Minibinder substitutions against Bacteroidota peptide deformylase

The target is peptide deformylase from Bacteroidota.

Target sequence: MALPVVVYGHPVLRKMSDEIDENYEGLEQLIEAMWETMYDSDGIGLAAPQIGKNIRLIVIDGDPLSDEFPELEGFKRVLINPIITEHGEDQCIESEGCLSLPGIREEVKRPKKITVEYENENFELVEEELDGFAARVVQHEYDHVEGKLFIDHLSPLKKRLLKGKLNAISKGKVDVRYRIKTA

Starting minibinder sequence: QYNEEFDEEELERLLDIYEEYGDKGQYEEFSEQLKEDFTYEEIVRLYEILLEYGNEELLELMEEVIEEMKEEQ

Predicted starting complex, target first:
């Protein structure tokens, strides 16, 4: 069953997320709920803080965007305890939106390439070098488990301009078809 | 071509005025300072830019200033 999406203003979105191990109770059911929540909201990524769990768990399925970004064809991952260990020197600008900040879409500058280490669903260690939009999505979701939001990357002026919308979101004044949870 | 850096300076000045006076309920001071720093055309242009950002309180204050300036003409 799809879970409510936690929106801007809830404290969980600003906490560093805790690592987990294979003894985390109900992990399989939680991952299934995260997939259902992500698909129900038409997202391509979801981090556990966005459903109220302060743990380092991310799900990504970029395949729906593979027509525009071929590197996303079949790009489906569960990332447990992820850490980005390297950032490429080259930057790129892409438009980002977030289920936790409905109605906000802004251009964000980030590294074009990254190296990420994580554990898959079987807690096997994986290391990946990513570029393109796959790198973009992983960095976006990684921010969530670091207590960060994509708006943190914007200029001071843009942050001031968004203050009114962000305040409205924090009070649940949003028009979305998925369930939300405020602070 | 527009000079977007010029628009940013004007937006920052407007937000400074709003945060000093308008956000604190000092509406007459907000109106006075806005009229002192900007022409009617500049206020309308900034208002149109700010429509996309949805700060209803600021937009309402600016609408009142725009209406006042029309009556003064």
């Amino acid at each position: 069953m799809a879970l409510p999406v936690v929106v801007y203003g809830h404290p969980v979105l600003r906490k560093m997320s805790d690592e987990i191990d294979e003894n985390y109770e109900g992990l399989e059911q939680l991952i299934e709920a995260m997939w259902e929540t992500m698909y129900d909201s038409d997202g391509i990524g979801l981090a556990a803080p966005q459903i109220g769990k302060n743990i380092r768990l991310i799900v990504i399925d970029g395949d729906p965007l593979s027509d525009e970004f071929p590197e996303l064809e079949g790009f489906k991952r569960v990332l447990i305890n992820p850490i980005i260990t390297e950032h490429g020197e080259d930057q790129c600008i892409e438009s980002e939106g977030c289920l936790s900040l409905p109605g906000i879409r802004e251009e964000v500058k980030r590294p074009k390439k990254i190296t990420v280490e994580y554990e898959n669903e079987n807690f096997e260690l994986v290391e990946e070098e990513l570029d393109g939009f796959a790198a973009r999505v992983v960095q976006h979701e990684y921010d969530h488990v670091e207590g960060k939001l994509f708006i943190d990357h914007l200029s001071p002026l843009k942050k001031r301009l968004l203050k009114g919308k962000l305040n409205a979101i924090s009070k649940g004044k949003v028009d979305v078809r998925y369930r939300i949870k405020t602070a | 071509q527009y000079n977007e850096e010029f628009d940013e300076e004007e937006l920052e000045r407007l937000l400074d005025i709003y945060e000093e006076y308008g956000d604190k309920g000092q509406y007459e001071e907000f109106s006075e300072q806005l009229k002192e720093d900007f022409t009617y055309e500049e206020i309308v242009r900034l208002y149109e830019i700010l429509l996309e950002y949805g700060n209803e309180e600021l937009l309402e204050l600016m609408e009142e200033v725009i209406e006042e300036m029309k009556e003064e003409q």

All structures and outcomes here are computed predictions, and none has been tested by experiment.

Round 1 applies p.Glu8Val + p.Leu15Trp + p.Tyr53Trp to the starting design, the first baseline, and the predicted effect is strongly unfavorable for binding. In the baseline, Glu8 on binder helix 1 rests against target Leu157, and binder Leu15 against target Arg160 and Leu161. Tyr53, on binder helix 3, covers target Leu161 and Leu162. The variant cannot be placed reliably on the target. The bulky tryptophans may crowd this helical surface, but their effect cannot be separated from that of the valine.

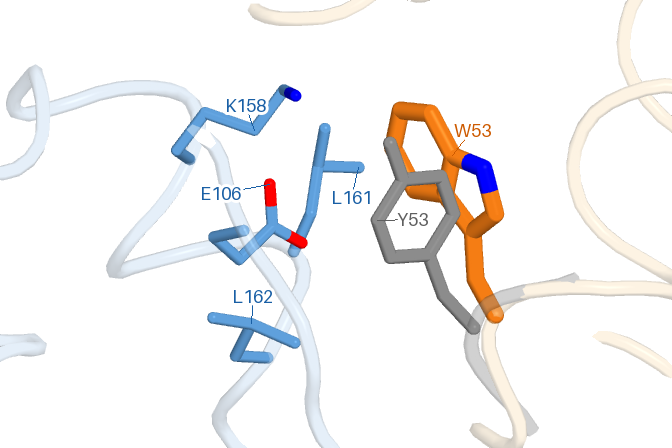
Substitution p.Tyr53Trp is overlaid on the baseline pose, with the old side chain gray, the new one orange, and target Glu106, Lys158, Leu161 and Leu162 blue. The close-ups each come from a single predicted structure, whose polar contacts are dashed; a bond that most other predictions lack is treated as absent in the text.

In round 2, p.Glu8Asp + p.Leu11Phe + p.Glu19Phe appears highly detrimental to predicted binding. Binder Glu8 and Leu11 originally lie against target Leu157, while binder Glu19 forms a salt bridge with target Arg160. No dependable pose emerges for the variant. Phenylalanine cannot supply the charge for that bridge, and a shorter acid beside a larger ring may also fit poorly around target Leu157.

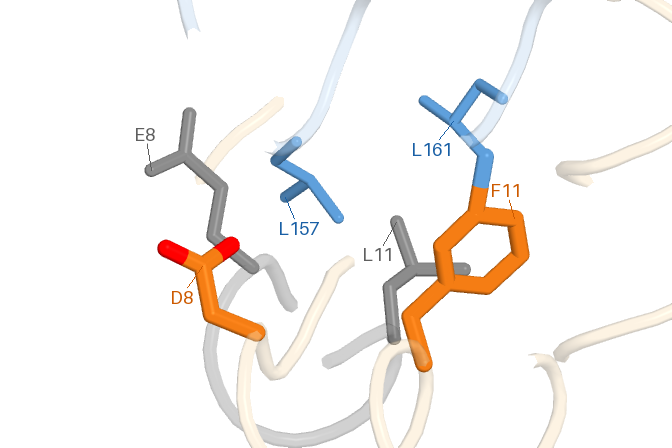
Substitutions p.Leu11Phe + p.Glu8Asp are shown with target Leu157 and Leu161.

The p.Glu12Asp + p.Leu15Asp variant of round 3 is predicted to bind the target worse. In the baseline, binder Glu12 leans on target Leu157, and binder Leu15 on target Arg160 and Leu161. The variant's placement is uncertain. A plausible cost is the charge at binder position 15, since aspartate is expensive to strip of water and offers little nonpolar surface to a leucine.

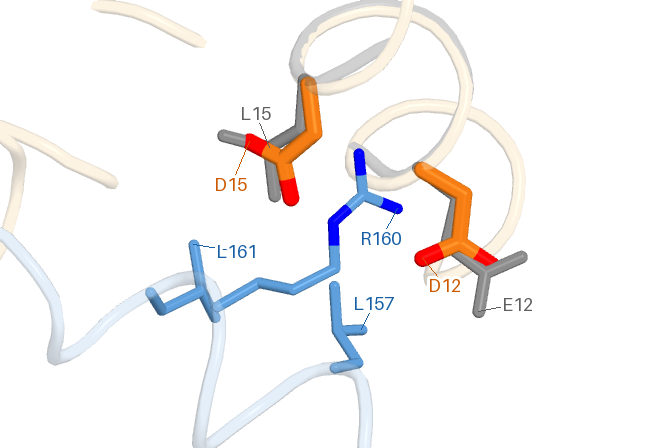
Substitutions p.Leu15Asp + p.Glu12Asp are overlaid on the baseline pose beside target Leu157, Arg160 and Leu161.

Round 4 tests p.Leu11Tyr + p.Glu52Ile + p.Tyr53Lys, with a computed effect that is very unfavorable for binding. Binder Glu52 only grazes target Lys165, whereas binder Leu11 and Tyr53 sit on the patch formed by target Leu157, Leu161 and Leu162. The variant has no clear pose. Lysine at binder position 53 would replace a flat ring with a flexible, charged chain, which may suit that greasy patch poorly.

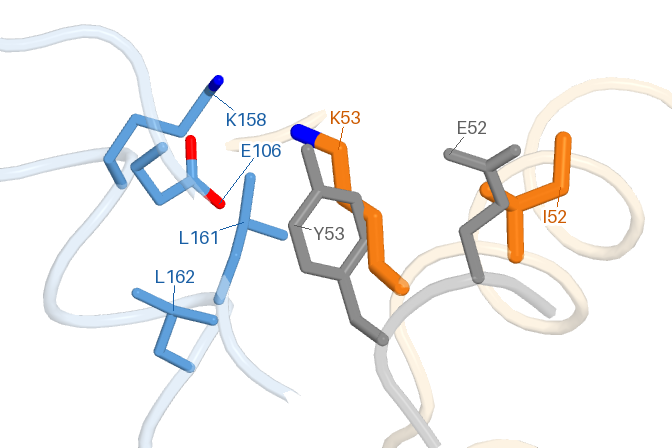
Substitutions p.Tyr53Lys + p.Glu52Ile are overlaid on the baseline pose beside target Glu106, Lys158, Leu161 and Leu162.

In round 5, p.Glu8Arg + p.Leu11Ala + p.Leu15Ile appears severely detrimental to modelled binding. The original residues line the face of binder helix 1 that meets target Leu157, Arg160 and Leu161, and their replacements cannot be located with confidence. Each could contribute: arginine brings positive charge toward a basic stretch of the target, alanine removes most of a nonpolar side chain, and isoleucine branches closer to the backbone than leucine.

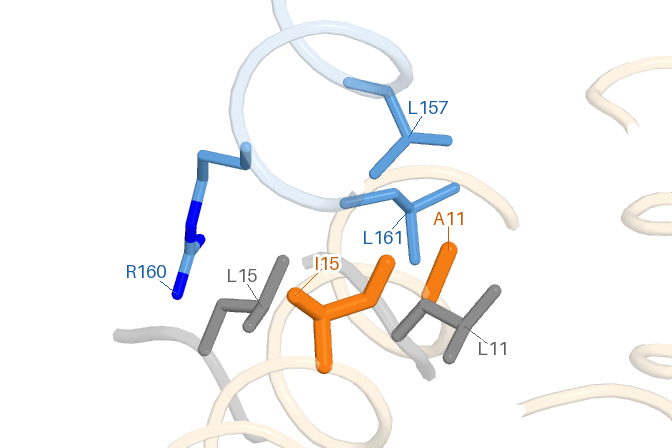
Substitutions p.Leu15Ile + p.Leu11Ala are shown with target Leu157, Arg160 and Leu161.

The p.Glu52Ser + p.Tyr53Ser variant of round 6 is expected to bind worse. It replaces the side chains that brush target Lys165 and cover target Leu161 and Leu162, and its position on the target is unresolved. Serine is small, polar and a weak helix former, so both lost packing and a less stable binder helix 3 are possible causes.

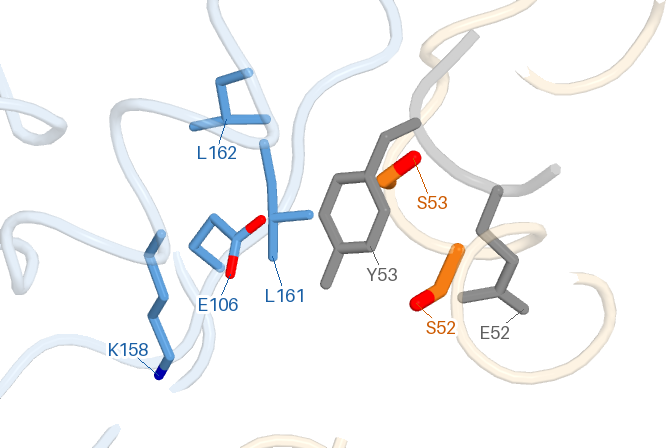
Substitutions p.Tyr53Ser + p.Glu52Ser are shown with target Glu106, Lys158, Leu161 and Leu162.

Round 7 introduces p.Leu34Val + p.Glu48Arg + p.Glu71Ala, and the predicted effect is roughly neutral for binding. These positions lie on binder helices 2, 3 and 4, respectively, and none keeps a consistent contact with the target before or after. That may be why a set containing a charge reversal is tolerated. The starting design remains the baseline.

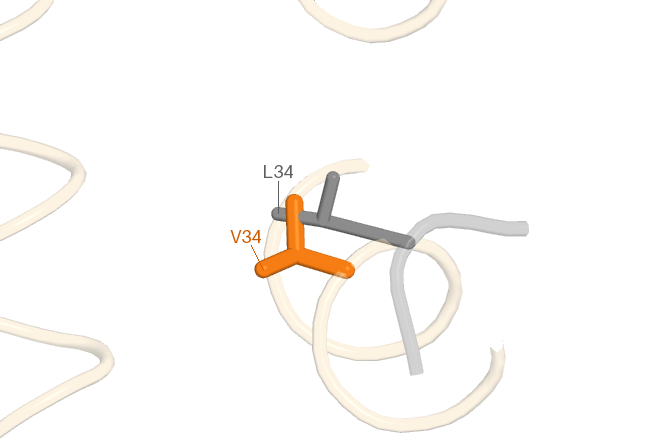
Substitution p.Leu34Val is shown, with no target residue near enough to draw.

In round 8, p.Leu11Tyr + p.Leu15Phe + p.Tyr53Leu appears strongly detrimental to predicted binding. The original side chains all meet the target's leucine patch, and the variant yields no trustworthy pose. Because the replacements are still largely hydrophobic, the result suggests that size and shape matter here as well as greasiness, although it does not show which substitution is responsible.

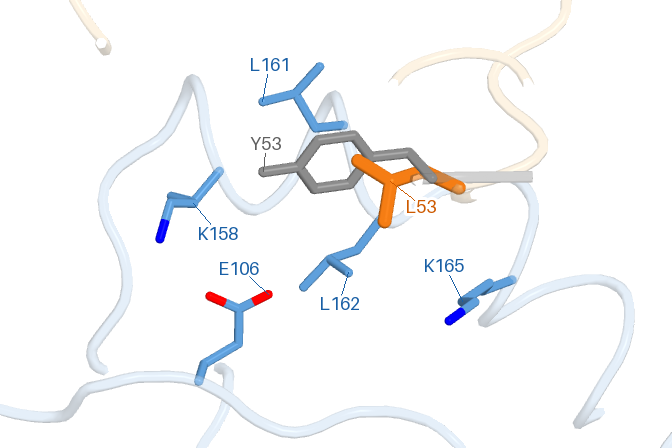
Substitution p.Tyr53Leu is shown with target Glu106, Lys158, Leu161, Leu162 and Lys165.

The p.Asn3Phe + p.Tyr53Phe + p.Asn55Asp variant of round 9 is predicted to bind better, and it becomes the baseline. Neither asparagine has a lasting target contact, but binder Phe3 now reaches target Leu157 and Leu161, and Asp55, in a binder loop, settles against target Gly164. Binder Phe53 keeps the ring on target Leu161 and Leu162 while shedding the hydroxyl, and binder Leu11 gains contact with target Leu161. Fuller coverage of the leucine patch is a reasonable explanation, though the credit belongs to the whole set.

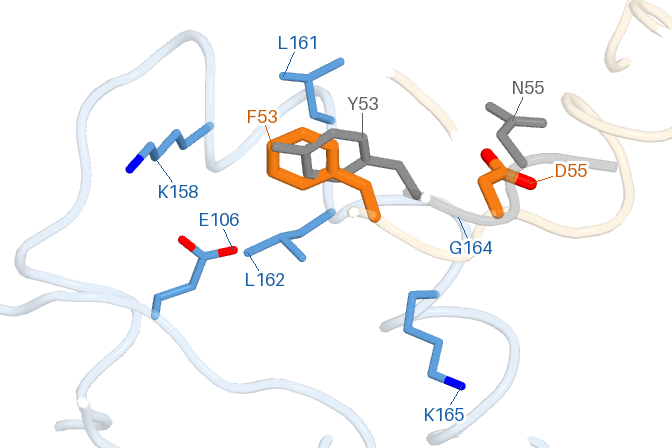
Substitutions p.Tyr53Phe + p.Asn55Asp are shown with target Glu106, Lys158, Leu161, Leu162, Gly164 and Lys165.

Round 10 makes p.Glu8Val + p.Gly54Ala, with a modelled effect that is very unfavorable for binding. Binder Val8 meets target Leu157 as the glutamate does, and binder Ala54, like the glycine, only skims target Lys165. Binder Leu11, however, loses its contact with target Leu161. The substituted residues' own contacts do not explain the drop. Glycine permits backbone angles that alanine resists, so a shift in the loop is one possibility.

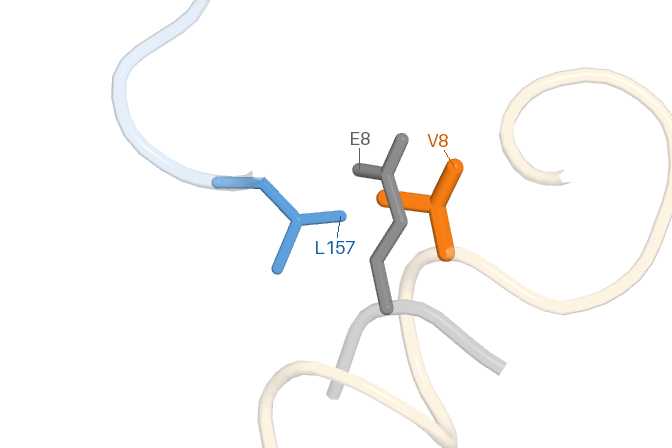
Substitution p.Glu8Val is shown with target Leu157.

In round 11, p.Tyr2Trp + p.Glu19Gln + p.Leu50Val appears highly detrimental to computed binding. In the baseline, binder Tyr2 has no stable target contact, binder Leu50 lightly touches target Leu161, and binder Glu19 pairs with target Arg160. The variant cannot be positioned reliably. Glutamine keeps roughly the shape of glutamate without its charge, which points to the salt bridge, although the other substitutions could disturb the binder's own packing.

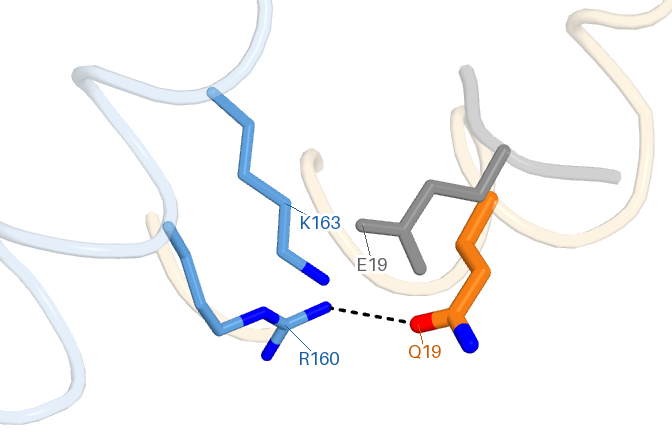
Substitution p.Glu19Gln is shown with target Arg160 and Lys163.

The p.Glu12Asn + p.Glu52Arg variant of round 12 is expected to bind better, and both substitutions are carried forward. In the outgoing baseline, binder Glu12 only brushes target Leu157 and Arg160, whereas its replacement, Asn12, hydrogen bonds to that arginine. Binder Glu52 sits near target Glu106, another acid, while Arg52 has no persistent target contact at this stage. The gain may come from the new hydrogen bond, from relief of charge repulsion, or from both.

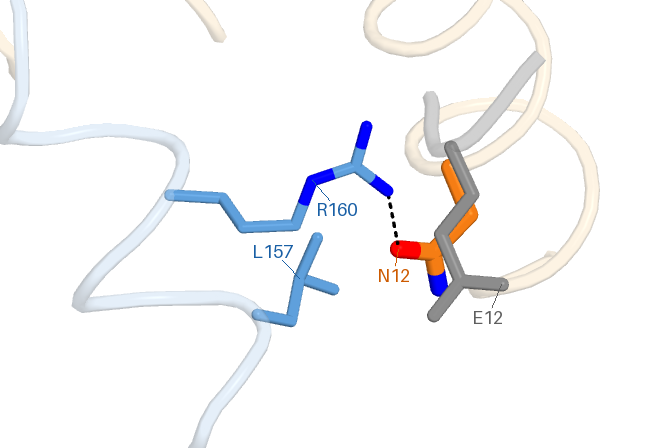
Substitution p.Glu12Asn is shown with target Leu157 and Arg160.

Round 13 tests p.Phe3Leu + p.Glu8His + p.Phe53Arg, and the predicted effect is strongly unfavorable for binding. In this baseline, binder Phe3 lies against target Lys158, binder Glu8 against target Leu157, and binder Phe53 against target Leu161 and Leu162. The variant lacks a convincing pose. As in round 4, a positive charge replaces the ring at binder position 53 and probably suits the leucines poorly, but again it is not tested alone.

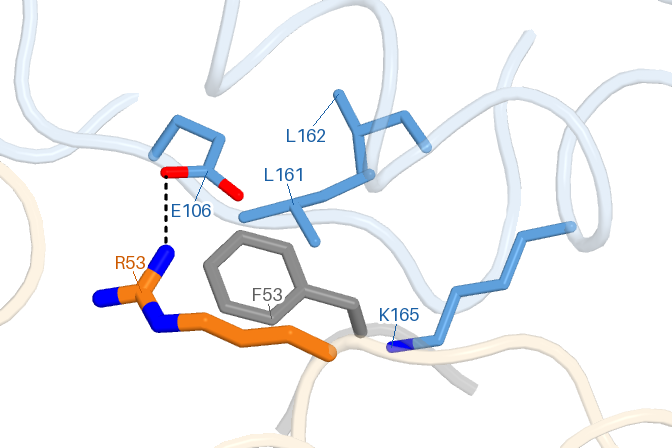
Substitution p.Phe53Arg is shown with target Glu106, Leu161, Leu162 and Lys165.

In round 14, p.Gln1Leu + p.Asn12Met + p.Leu50Ala appears severely detrimental to predicted binding. Binder position 1 has no regular target contact in either form. Binder Met12 gives up the hydrogen bond to target Arg160 and merely grazes that residue and target Leu157, while binder Ala50 loses the leucine's faint contact with target Leu161. The result fits a useful role for binder Asn12, although trimming position 50 could also loosen the binder's core.

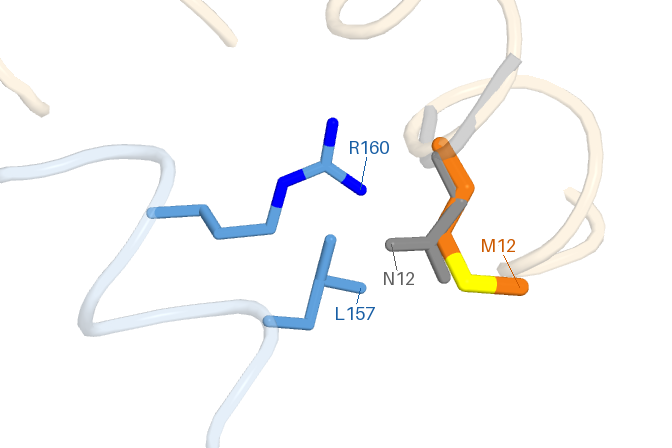
Substitution p.Asn12Met is shown with target Leu157 and Arg160.

The p.Phe3Gln + p.Glu19Trp variant of round 15 is predicted to bind much worse. Binder Gln3 loses the contact that phenylalanine makes with target Lys158. Binder Trp19 rests against target Lys163, but the salt bridge to target Arg160 is gone. The new packing apparently fails to make up for these losses, in line with the other variants that remove the acid at binder position 19.

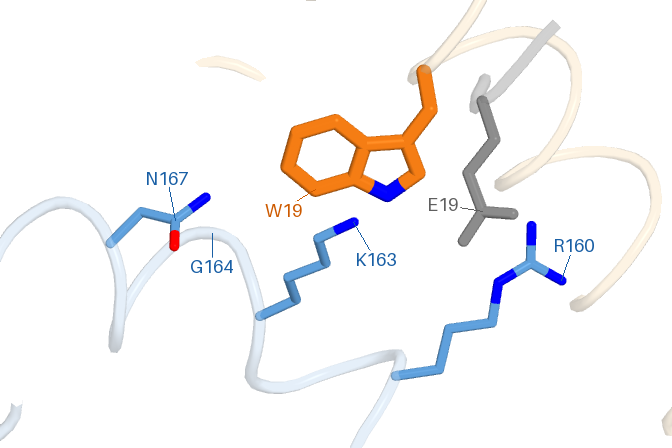
Substitution p.Glu19Trp is shown with target Arg160, Lys163, Gly164 and Asn167.

Round 16 introduces p.Tyr2His + p.Glu20Lys + p.Asp23Glu, with a computed effect that is favorable for binding, and this variant becomes the baseline. Binder positions 2 and 20 have no sustained target contact before or after. Neither does binder Asp23, but Glu23 forms a salt bridge with target Lys163. Glutamate is longer by a methylene group, which plausibly brings the same charge within reach. That bridge is the most visible explanation, though indirect effects of the other substitutions cannot be excluded.

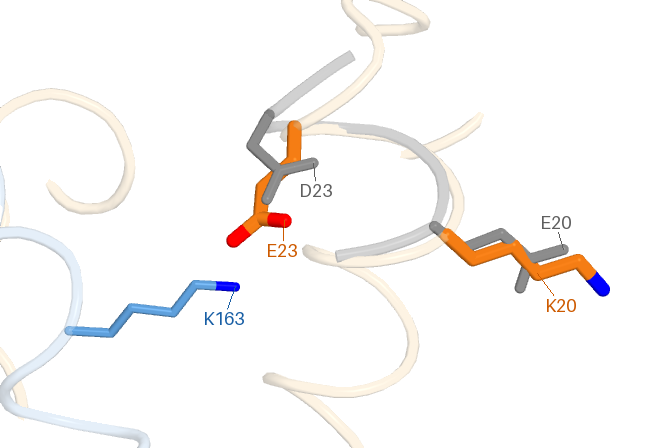
Substitutions p.Asp23Glu + p.Glu20Lys are shown with target Lys163.

In round 17, p.Glu23Lys + p.Arg52Gln appears detrimental to modelled binding, and the baseline stands. Binder Lys23 loses the bridge to target Lys163. In this baseline, binder Arg52 forms a salt bridge with target Glu106, despite lying near the positive target Lys158, and Gln52 holds no target contact. Binder Phe3 gains packing against target Leu161, and binder Asn12 a backbone hydrogen bond with target Arg160, but these seem not to offset the lost charge pairs.

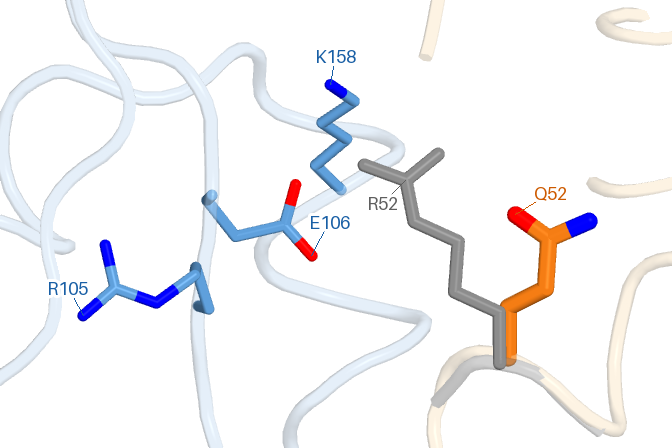
Substitution p.Arg52Gln is shown with target Arg105, Glu106 and Lys158.

The best design overall is the round 16 variant, which is predicted to bind far better than the start and has a confidently modelled interface. It carries p.Tyr2His + p.Asn3Phe + p.Glu12Asn + p.Glu20Lys + p.Asp23Glu + p.Glu52Arg + p.Tyr53Phe + p.Asn55Asp.

Final minibinder sequence: QHFEEFDEEELNRLLDIYEKYGEKGQYEEFSEQLKEDFTYEEIVRLYEILLRFGDEELLELMEEVIEEMKEEQ

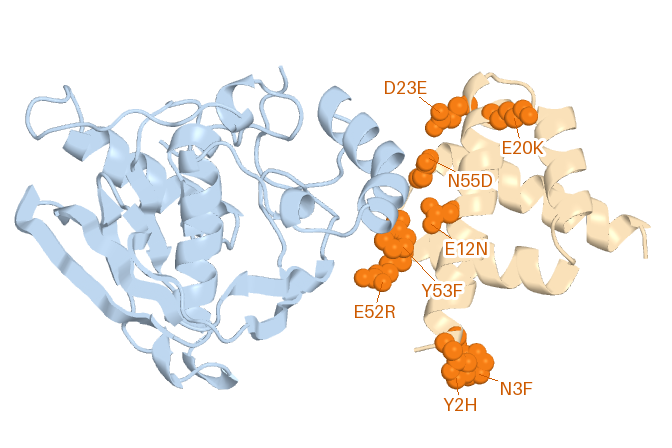
The whole final complex is shown with the target pale blue, the binder pale orange, and side chains that differ from the start as orange spheres.

The predictions favor a binder that covers target Leu157, Leu161 and Leu162 with closely fitting side chains and complements the charges around them. On the binder, that means leucines at positions 11 and 15, a phenyl ring at 53, and Glu8 lying against target Leu157. Target Arg160 is met by binder Asp16 and Glu19 and by a hydrogen bond from Asn12, while target Lys163 is reached by a glutamate at binder position 23. Binder position 52, near target Glu106, appears better suited to arginine than to an acid, and binder Asp55 extends the interface to target Gly164. The role of binder Phe3 is less certain, because its contacts shift between models.

The predictions disfavor variants that remove the acid at binder position 19 or 23, change the size or shape of the leucines at 11 and 15, or put a charged, small, aliphatic or oversized residue at 53. Variants that replace binder Glu8, Leu50 or Gly54 also fare poorly. Every round combines substitutions, so each of these preferences is an inference from grouped changes.